User: What surface of the target does this nanobody cover? The target is the DUF3088 domain-containing protein from Novispirillum itersonii.

Target: MARDILYLLHPAFASETGVRQFCPDCMIVEGLLATVPGLREGLDIRYVDFPRPRQAIVDFVGPEKQGCPLLIRDTPQGRTVTEDMTEILTCLVHAHGVPAARGRVVL

Starting nanobody: EVQLVESGGGLVQAGGSLRLSCAASGFTSSILTTTWYRQAPGKEREWVAAISKDGTLRYADSVKGRFTISRDNSKNTVYLQMNSLKPEDTAVYYCNVALPLRGSTLIQYWGQGTQVTVSS

In silico complex, binder last:
């Protein structure tokens, strides 16, 4: 059974205008990866560059969702692809040993 | 239950043509995108061509000008017309459909695959 896949932007990148930026939601995930034992090993973490099209994502799951963080899960009913941070955090808490998120709904 | 059935694969000589079909059934929402993938022995699955709900067509560089994707909505069927086939096109071809699941989340389903073999 394949590990859940999580695409992230590199921690620091240049925007389309050359400005150095970070993705806040990706940094939440990086913080969890750095602090929750075993989390990085339990996930398939993949990094992409900022500019679109994000070809690694497009080649793997098509062009419909390219936002990061992007969670891809194989289930008996099919492969789910989501940019929804609530759903991503919910998966990390319930399936990957991450503590409950203070101040965010986890379903 | 969503089901996808690929057909139309087979053995063909280089330079020949095949037409693959992907028939979809069992869905309650509109298909967002139908995509053909292929996987050659010992290689990773790669994206080939897609047709979106709005009719937008996309092709991998390796097949542009040779393959054409099309759709017959009355039959819920997507076709891949493959012309000027090369031995490098030999693979199992898989159909994939993406449907909305909730919010910004989609779900994808795979067919069983159909073998295409191009002899030199």
């Amino acid at each position: 059974m394949a590990r859940d896949i999580l695409y992230l932007l590199h921690p620091a990148f240049a925007s389309e205008t050359g400005v150095r930026q970070f993705c806040p939601d990706c940094m939440i995930v990086e913080g969890l990866l750095a602090t929750v034992p075993g989390l990085r090993e339990g996930l398939d973490i993949r990094y992409v560059d900022f500019p679109r099209p994000r070809q690694a994502i497009v080649d793997f799951v098509g062009p419909e969702k390219q936002g990061c963080p992007l969670l891809i899960r194989d289930t008996p009913q099919g492969r789910t692809v989501t940019e929804d941070m609530t759903e991503i955090l919910t998966c990390l808490v319930h399936a990957h040993g991450v503590p409950a998120a203070r101040g965010r709904v986890v379903l | 239950e969503v089901q996808l059935v690929e057909s139309g694969g087979g053995l063909v000589q280089a330079g020949g043509s095949l037409r693959l079909s992907c028939a979809a059934s069992g869905f309650t929402s509109s298909i967002l995108t139908t995509t053909w993938y292929r996987q050659a022995p010992g290689k990773e699955r790669e994206w080939v061509a897609a047709i979106s709900k709005d009719g937008t067509l996309r092709y991998a560089d390796s097949v542009k000008g040779r393959f054409t994707i099309s759709r017959d909505n009355s039959k819920n069927t997507v076709y891949l017309q493959m012309n000027s086939l090369k031995p490098e096109d030999t693979a199992v071809y898989y159909c994939n459909v993406a449907l909305p699941l909730r919010g910004s989340t989609l779900i994808q389903y795979w067919g069983q695959g159909t073998q295409v073999t191009v002899s030199s």

Model: Its CDR3 runs along a target strand, G78 to T82, and reaches nearby loops and helical E87. CDR1, CDR2 and the framework meet the target between D59 and E64. Numbering is sequential along each chain. All structures and outcomes here are computed predictions, not assay results.

User: What about T to L at position 33 with R to K at 102?

Model: Binder T33, in CDR1, hydrogen-bonds to target E64, and R102, in CDR3, salt-bridges target E87. The candidate ranks far lower, with no reliable pose. Disturbing either polar contact could be responsible.

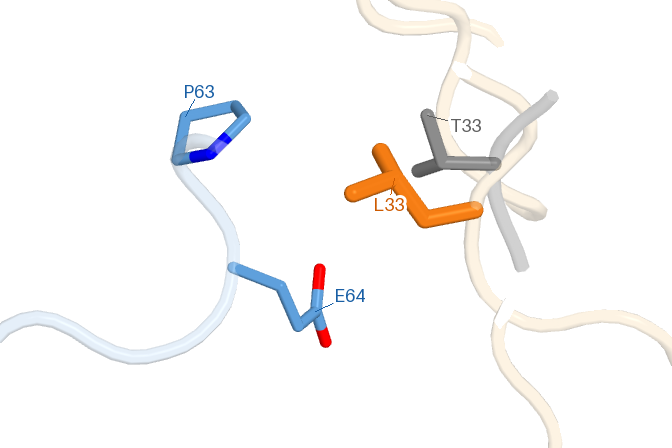
T to L at position 33 near target P63 and E64, with the old side chain gray, the new orange and target residues blue. Dashes in these pictures mark polar contacts in a single prediction; the discussion ignores those that don't recur across predictions.

User: R to Q at position 58, with Q to M at 108?

Model: Binder R58, in CDR2, rests against target P63. Q108, in CDR3, bonds to the backbones of target V61 and R79. The ranking holds about level, so the incumbent, the best design so far, stays. Q58 still meets P63, while M108 keeps the R79 bond and touches target V81 and V61, perhaps offsetting the lost hydrogen bond.

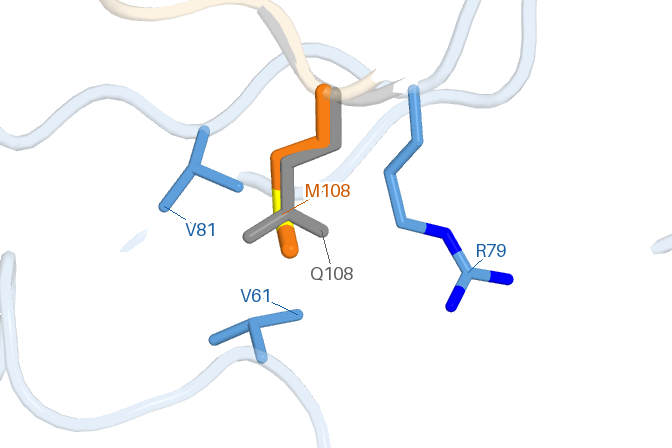
Q to M at position 108, with target V61, R79 and V81.

User: I to F at position 107, with Y to A at 109?

Model: Both CDR3 residues touch target Q77, and I107 also meets target G78 and T80. Predicted affinity rises, and both changes carry forward. F107 lies against Q77 and G78, A109 makes no lasting contact, and binder Y37 and Q108 gain hydrogen bonds to target R79. Either change might enable that.

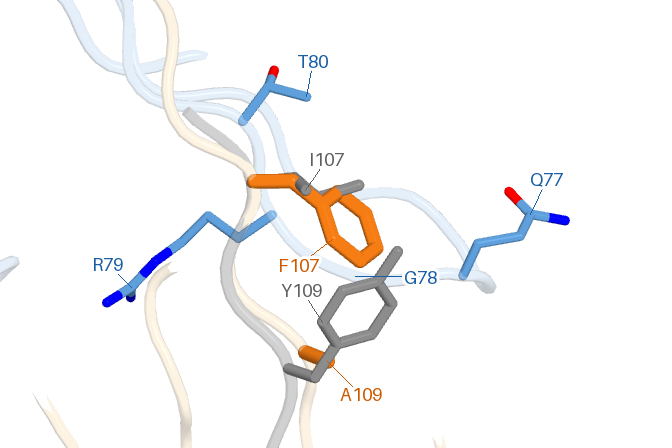
I to F at position 107 and Y to A at 109, with target Q77 to T80.

User: Q to E at position 108?

Model: Besides its bonds to the target backbone, Q108 now engages the side chain of target R79. This candidate ranks far lower. No dependable pose emerges, so contacts cannot explain why.

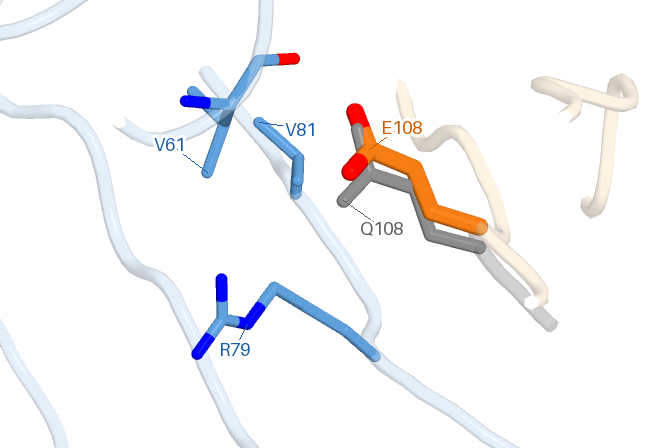
Q to E at position 108, with target V61, R79 and V81.

User: And R to Q at position 58 with Q to M at 108, on this incumbent?

Model: R58 touches target P63, and Q108 holds target V61 and R79. Predicted affinity falls sharply. Q58 only grazes P63, and although M108 fits against both valines, the side-chain bonds from binder 108 and Y37 to R79 disappear. The once neutral pair probably has more to disrupt now.

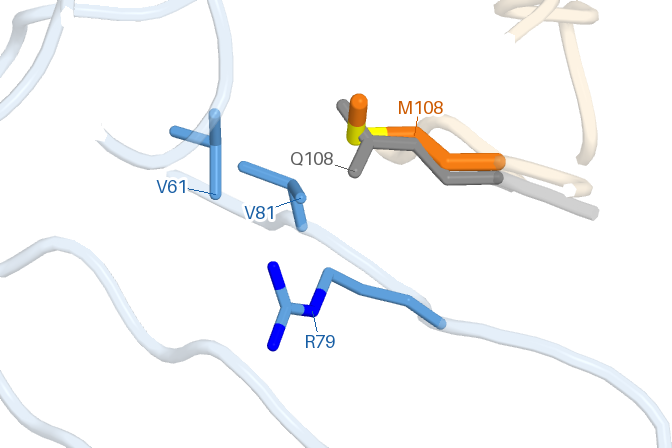
Q to M at position 108, beside target V61, R79 and V81.

User: S to R at position 104?

Model: S104, in CDR3, touches target E83 and D84, pairing backbones with E83. The candidate ranks higher and becomes the incumbent. Arginine keeps those contacts and adds a salt bridge to E83, likely suiting this acidic loop. Binder G103 also gains a backbone bond to target K65.

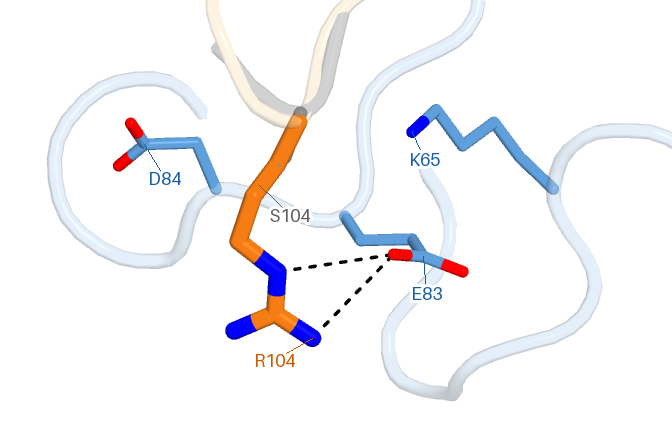
S to R at position 104, with target K65, E83 and D84.

User: R to G at position 104, with L to M at 106?

Model: R104 makes that bridge, while L106 touches target E64 and K65 and pairs backbones with target V81. This ranks lower. M106 adds contact with target V61 and V81, but losing the bridge and binder Y37's bond to target R79 may outweigh it.

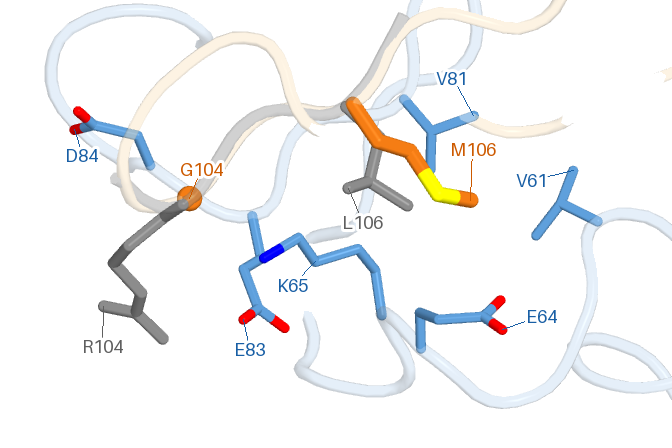
R to G at position 104 and L to M at 106, with target V61, V81, E83 and D84.

User: How does Q to E at position 108 fare alongside R104?

Model: Q108 still bonds to target V61 and R79. Predicted affinity falls steeply. Of those bonds, E108 keeps only the backbone pairing with R79, and it forms no salt bridge. An unpartnered charge against target V61 and V81 is plausibly costly.

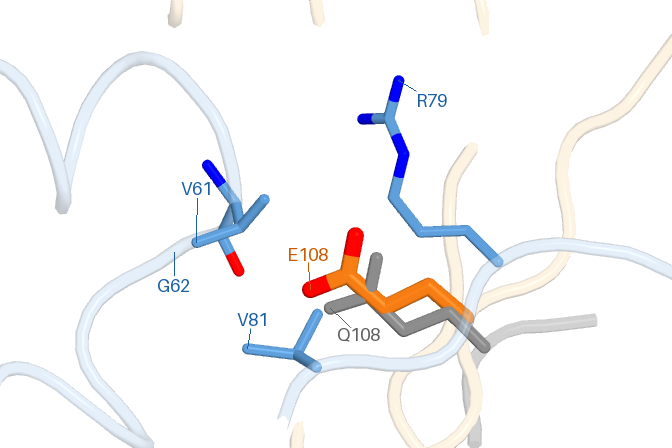
Q to E at position 108, with target V61, G62, R79 and V81.

User: T to K at position 105, with L to S at 106?

Model: T105 hydrogen-bonds to target T82 and E87, and L106 meets target E64, K65 and V81. The candidate ranks far lower and cannot be placed reliably. Lysine may fail to reproduce threonine's short-range bonds, though serine could also contribute.

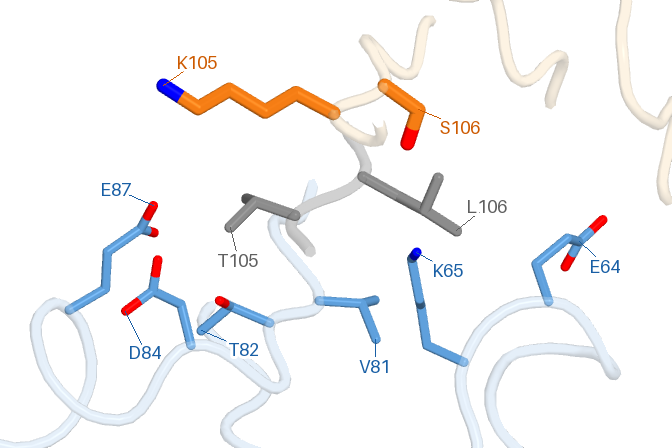
T to K at position 105 and L to S at 106, overlaid on the incumbent's pose near target K65, T82 and E87.

User: L to F at position 106, with F to D at 107?

Model: L106 has those same contacts, and F107 covers target Q77 and G78. Predicted affinity falls a long way, leaving the pose uncertain. Crowding at 106 and lost packing at 107 are both possible causes.

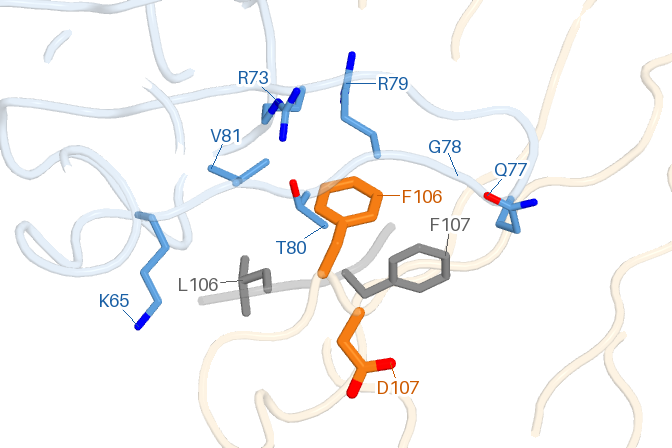
L to F at position 106 and F to D at 107, overlaid on the incumbent's pose near target K65, Q77, G78 and V81.

User: G to R at position 103, with L to T at 106?

Model: G103's backbone bonds to target K65, and L106 leans on target E64 and K65. The pair ranks higher and is kept. R103 preserves that bond, and T106 retains target K65 and V81 but releases E64. Binder Y37 loses its bond to target R79. These contacts do not explain the gain.

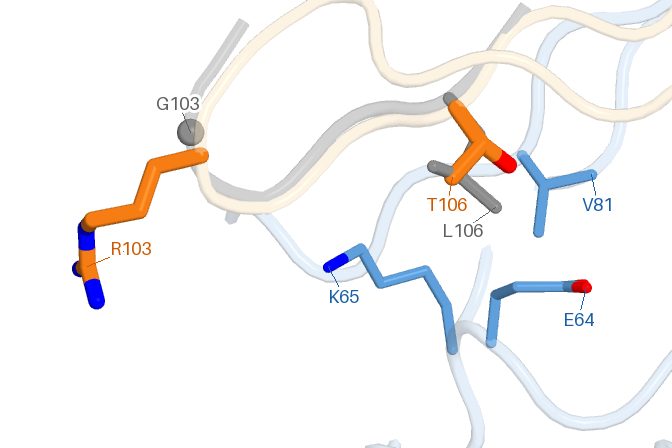
G to R at position 103 and L to T at 106, with target E64, K65 and V81.

User: A to Y at position 98, with R to N at 104?

Model: A98, early in CDR3, just brushes target E64, while R104 bridges to target E83. This ranks far lower, without a trustworthy pose. Added bulk, lost charge or both may be responsible.

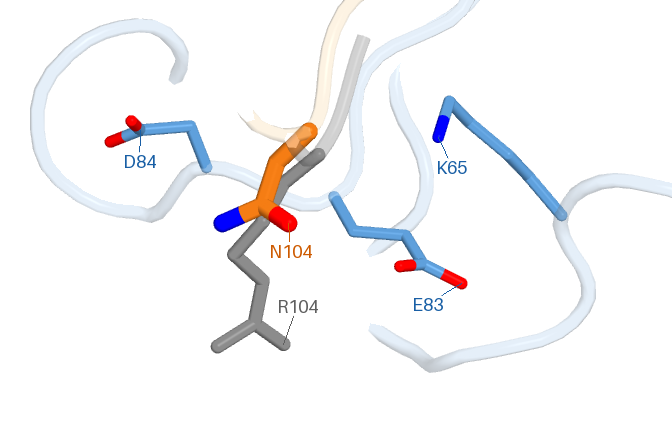
R to N at position 104, with target K65, E83 and D84.

User: Q to R at position 108?

Model: Q108 bonds to target V61's backbone and to target R79. Predicted affinity falls heavily. R108 gains a salt bridge to target E64 but loses the side-chain bond to R79, and binder R103 releases target K65. Repulsion between R108 and R79 may dominate.

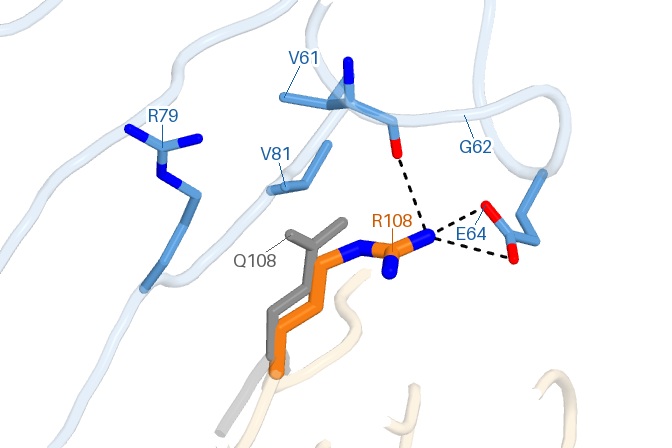
Q to R at position 108, with target V61, E64 and R79.

User: And Q to E at position 108 on the current incumbent?

Model: Q108 starts from those same bonds. This time the candidate ranks higher and takes over. E108 salt-bridges target R79, and binder Y37 bonds to target V61 and R79, although binder T33 loses its bond to target E64. Only R103 and T106 distinguish this from the previous glutamate candidate, so one or both apparently let the charge find its partner.

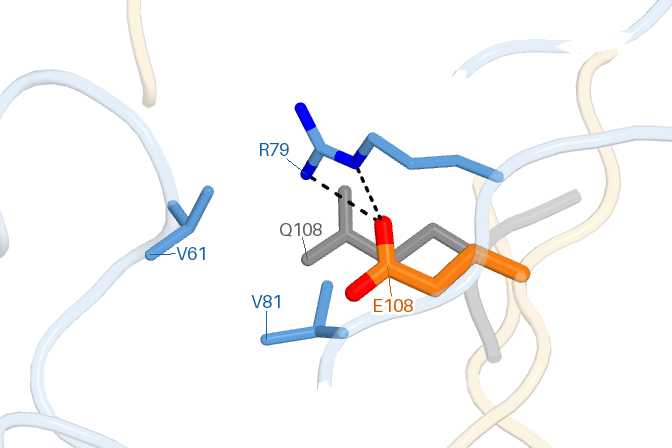
Q to E at position 108, beside target V61, R79 and V81.

User: F to T at position 107?

Model: F107 lies over target Q77 and G78. Predicted affinity falls sharply. T107 bonds to target R79's backbone, but the ring's packing vanishes, as do binder Y37's contacts with target V61 and R79. A large hydrophobic side chain seems to suit this spot better.

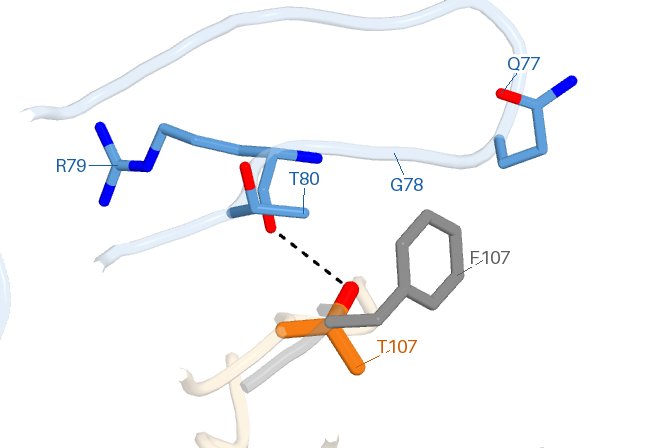
F to T at position 107, with target Q77 to T80.

User: R to K at position 104?

Model: R104 touches target D84 and bridges to target E83. The ranking is essentially unchanged, so arginine stays. Lysine keeps the packing and backbone bond without the bridge, suggesting that positive charge matters more than that particular link.

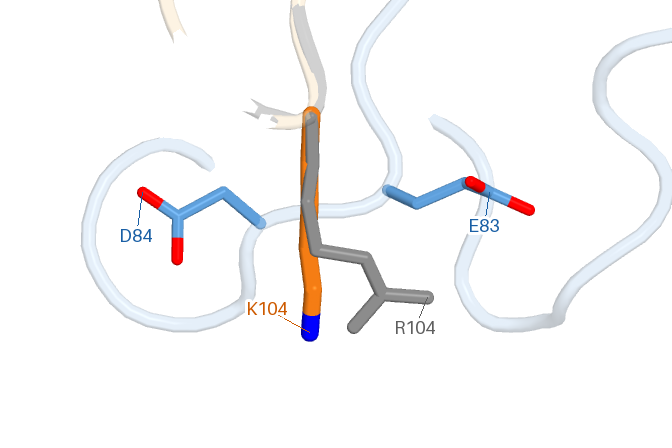
R to K at position 104, with target E83 and D84.

User: T to V at both positions 105 and 106?

Model: T105 bonds to target T82 and E87, and T106 meets target K65 and V81. The candidate ranks far lower, with no settled pose. Valine resembles threonine but lacks its hydroxyl, so losing T105's bonds is a likely cause, though neither change is isolated.

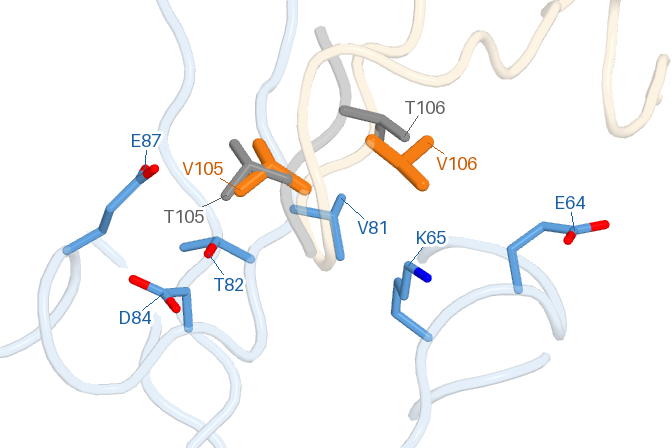
T to V at positions 105 and 106, with target K65, V81, T82 and E87.

User: Which design ranks highest overall?

Model: The one carrying R103, R104, T106, F107, E108 and A109. It ranks far higher than the start, with a confidently predicted interface.

Its sequence: EVQLVESGGGLVQAGGSLRLSCAASGFTSSILTTTWYRQAPGKEREWVAAISKDGTLRYADSVKGRFTISRDNSKNTVYLQMNSLKPEDTAVYYCNVALPLRRRTTFEAWGQGTQVTVSS

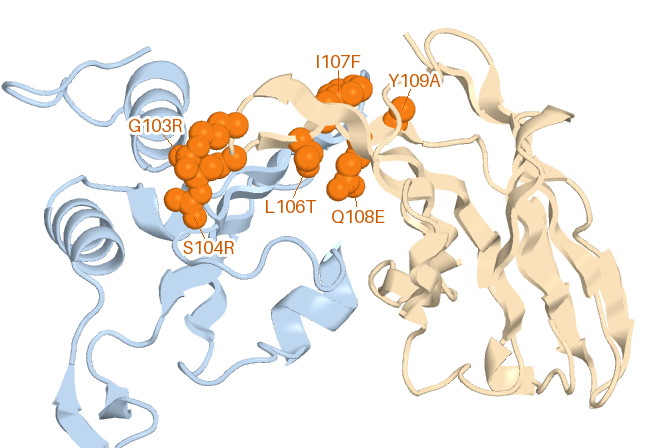
The final complex, with the target pale blue, the binder pale orange and side chains that differ from the start as orange spheres.

User: What does this target want from a binder?

Model: The predictions favor a CDR3 whose backbone at 104, 106 and 108 pairs with target E83, V81 and R79. They favor positive charge at binder 104, a large hydrophobic residue at 107 and probably threonine at 105, which joins R102 in holding target E87. Framework Y37, E44, W47 and W110 extend the interface across target R46, D59 to P63, and R79.

At binder 108, glutamate facing target R79 is favored only with R103 and T106 present; otherwise glutamine is safer. The predictions argue against arginine there, against small polar residues at 107, and against assuming that a change behaves the same once its neighbors differ.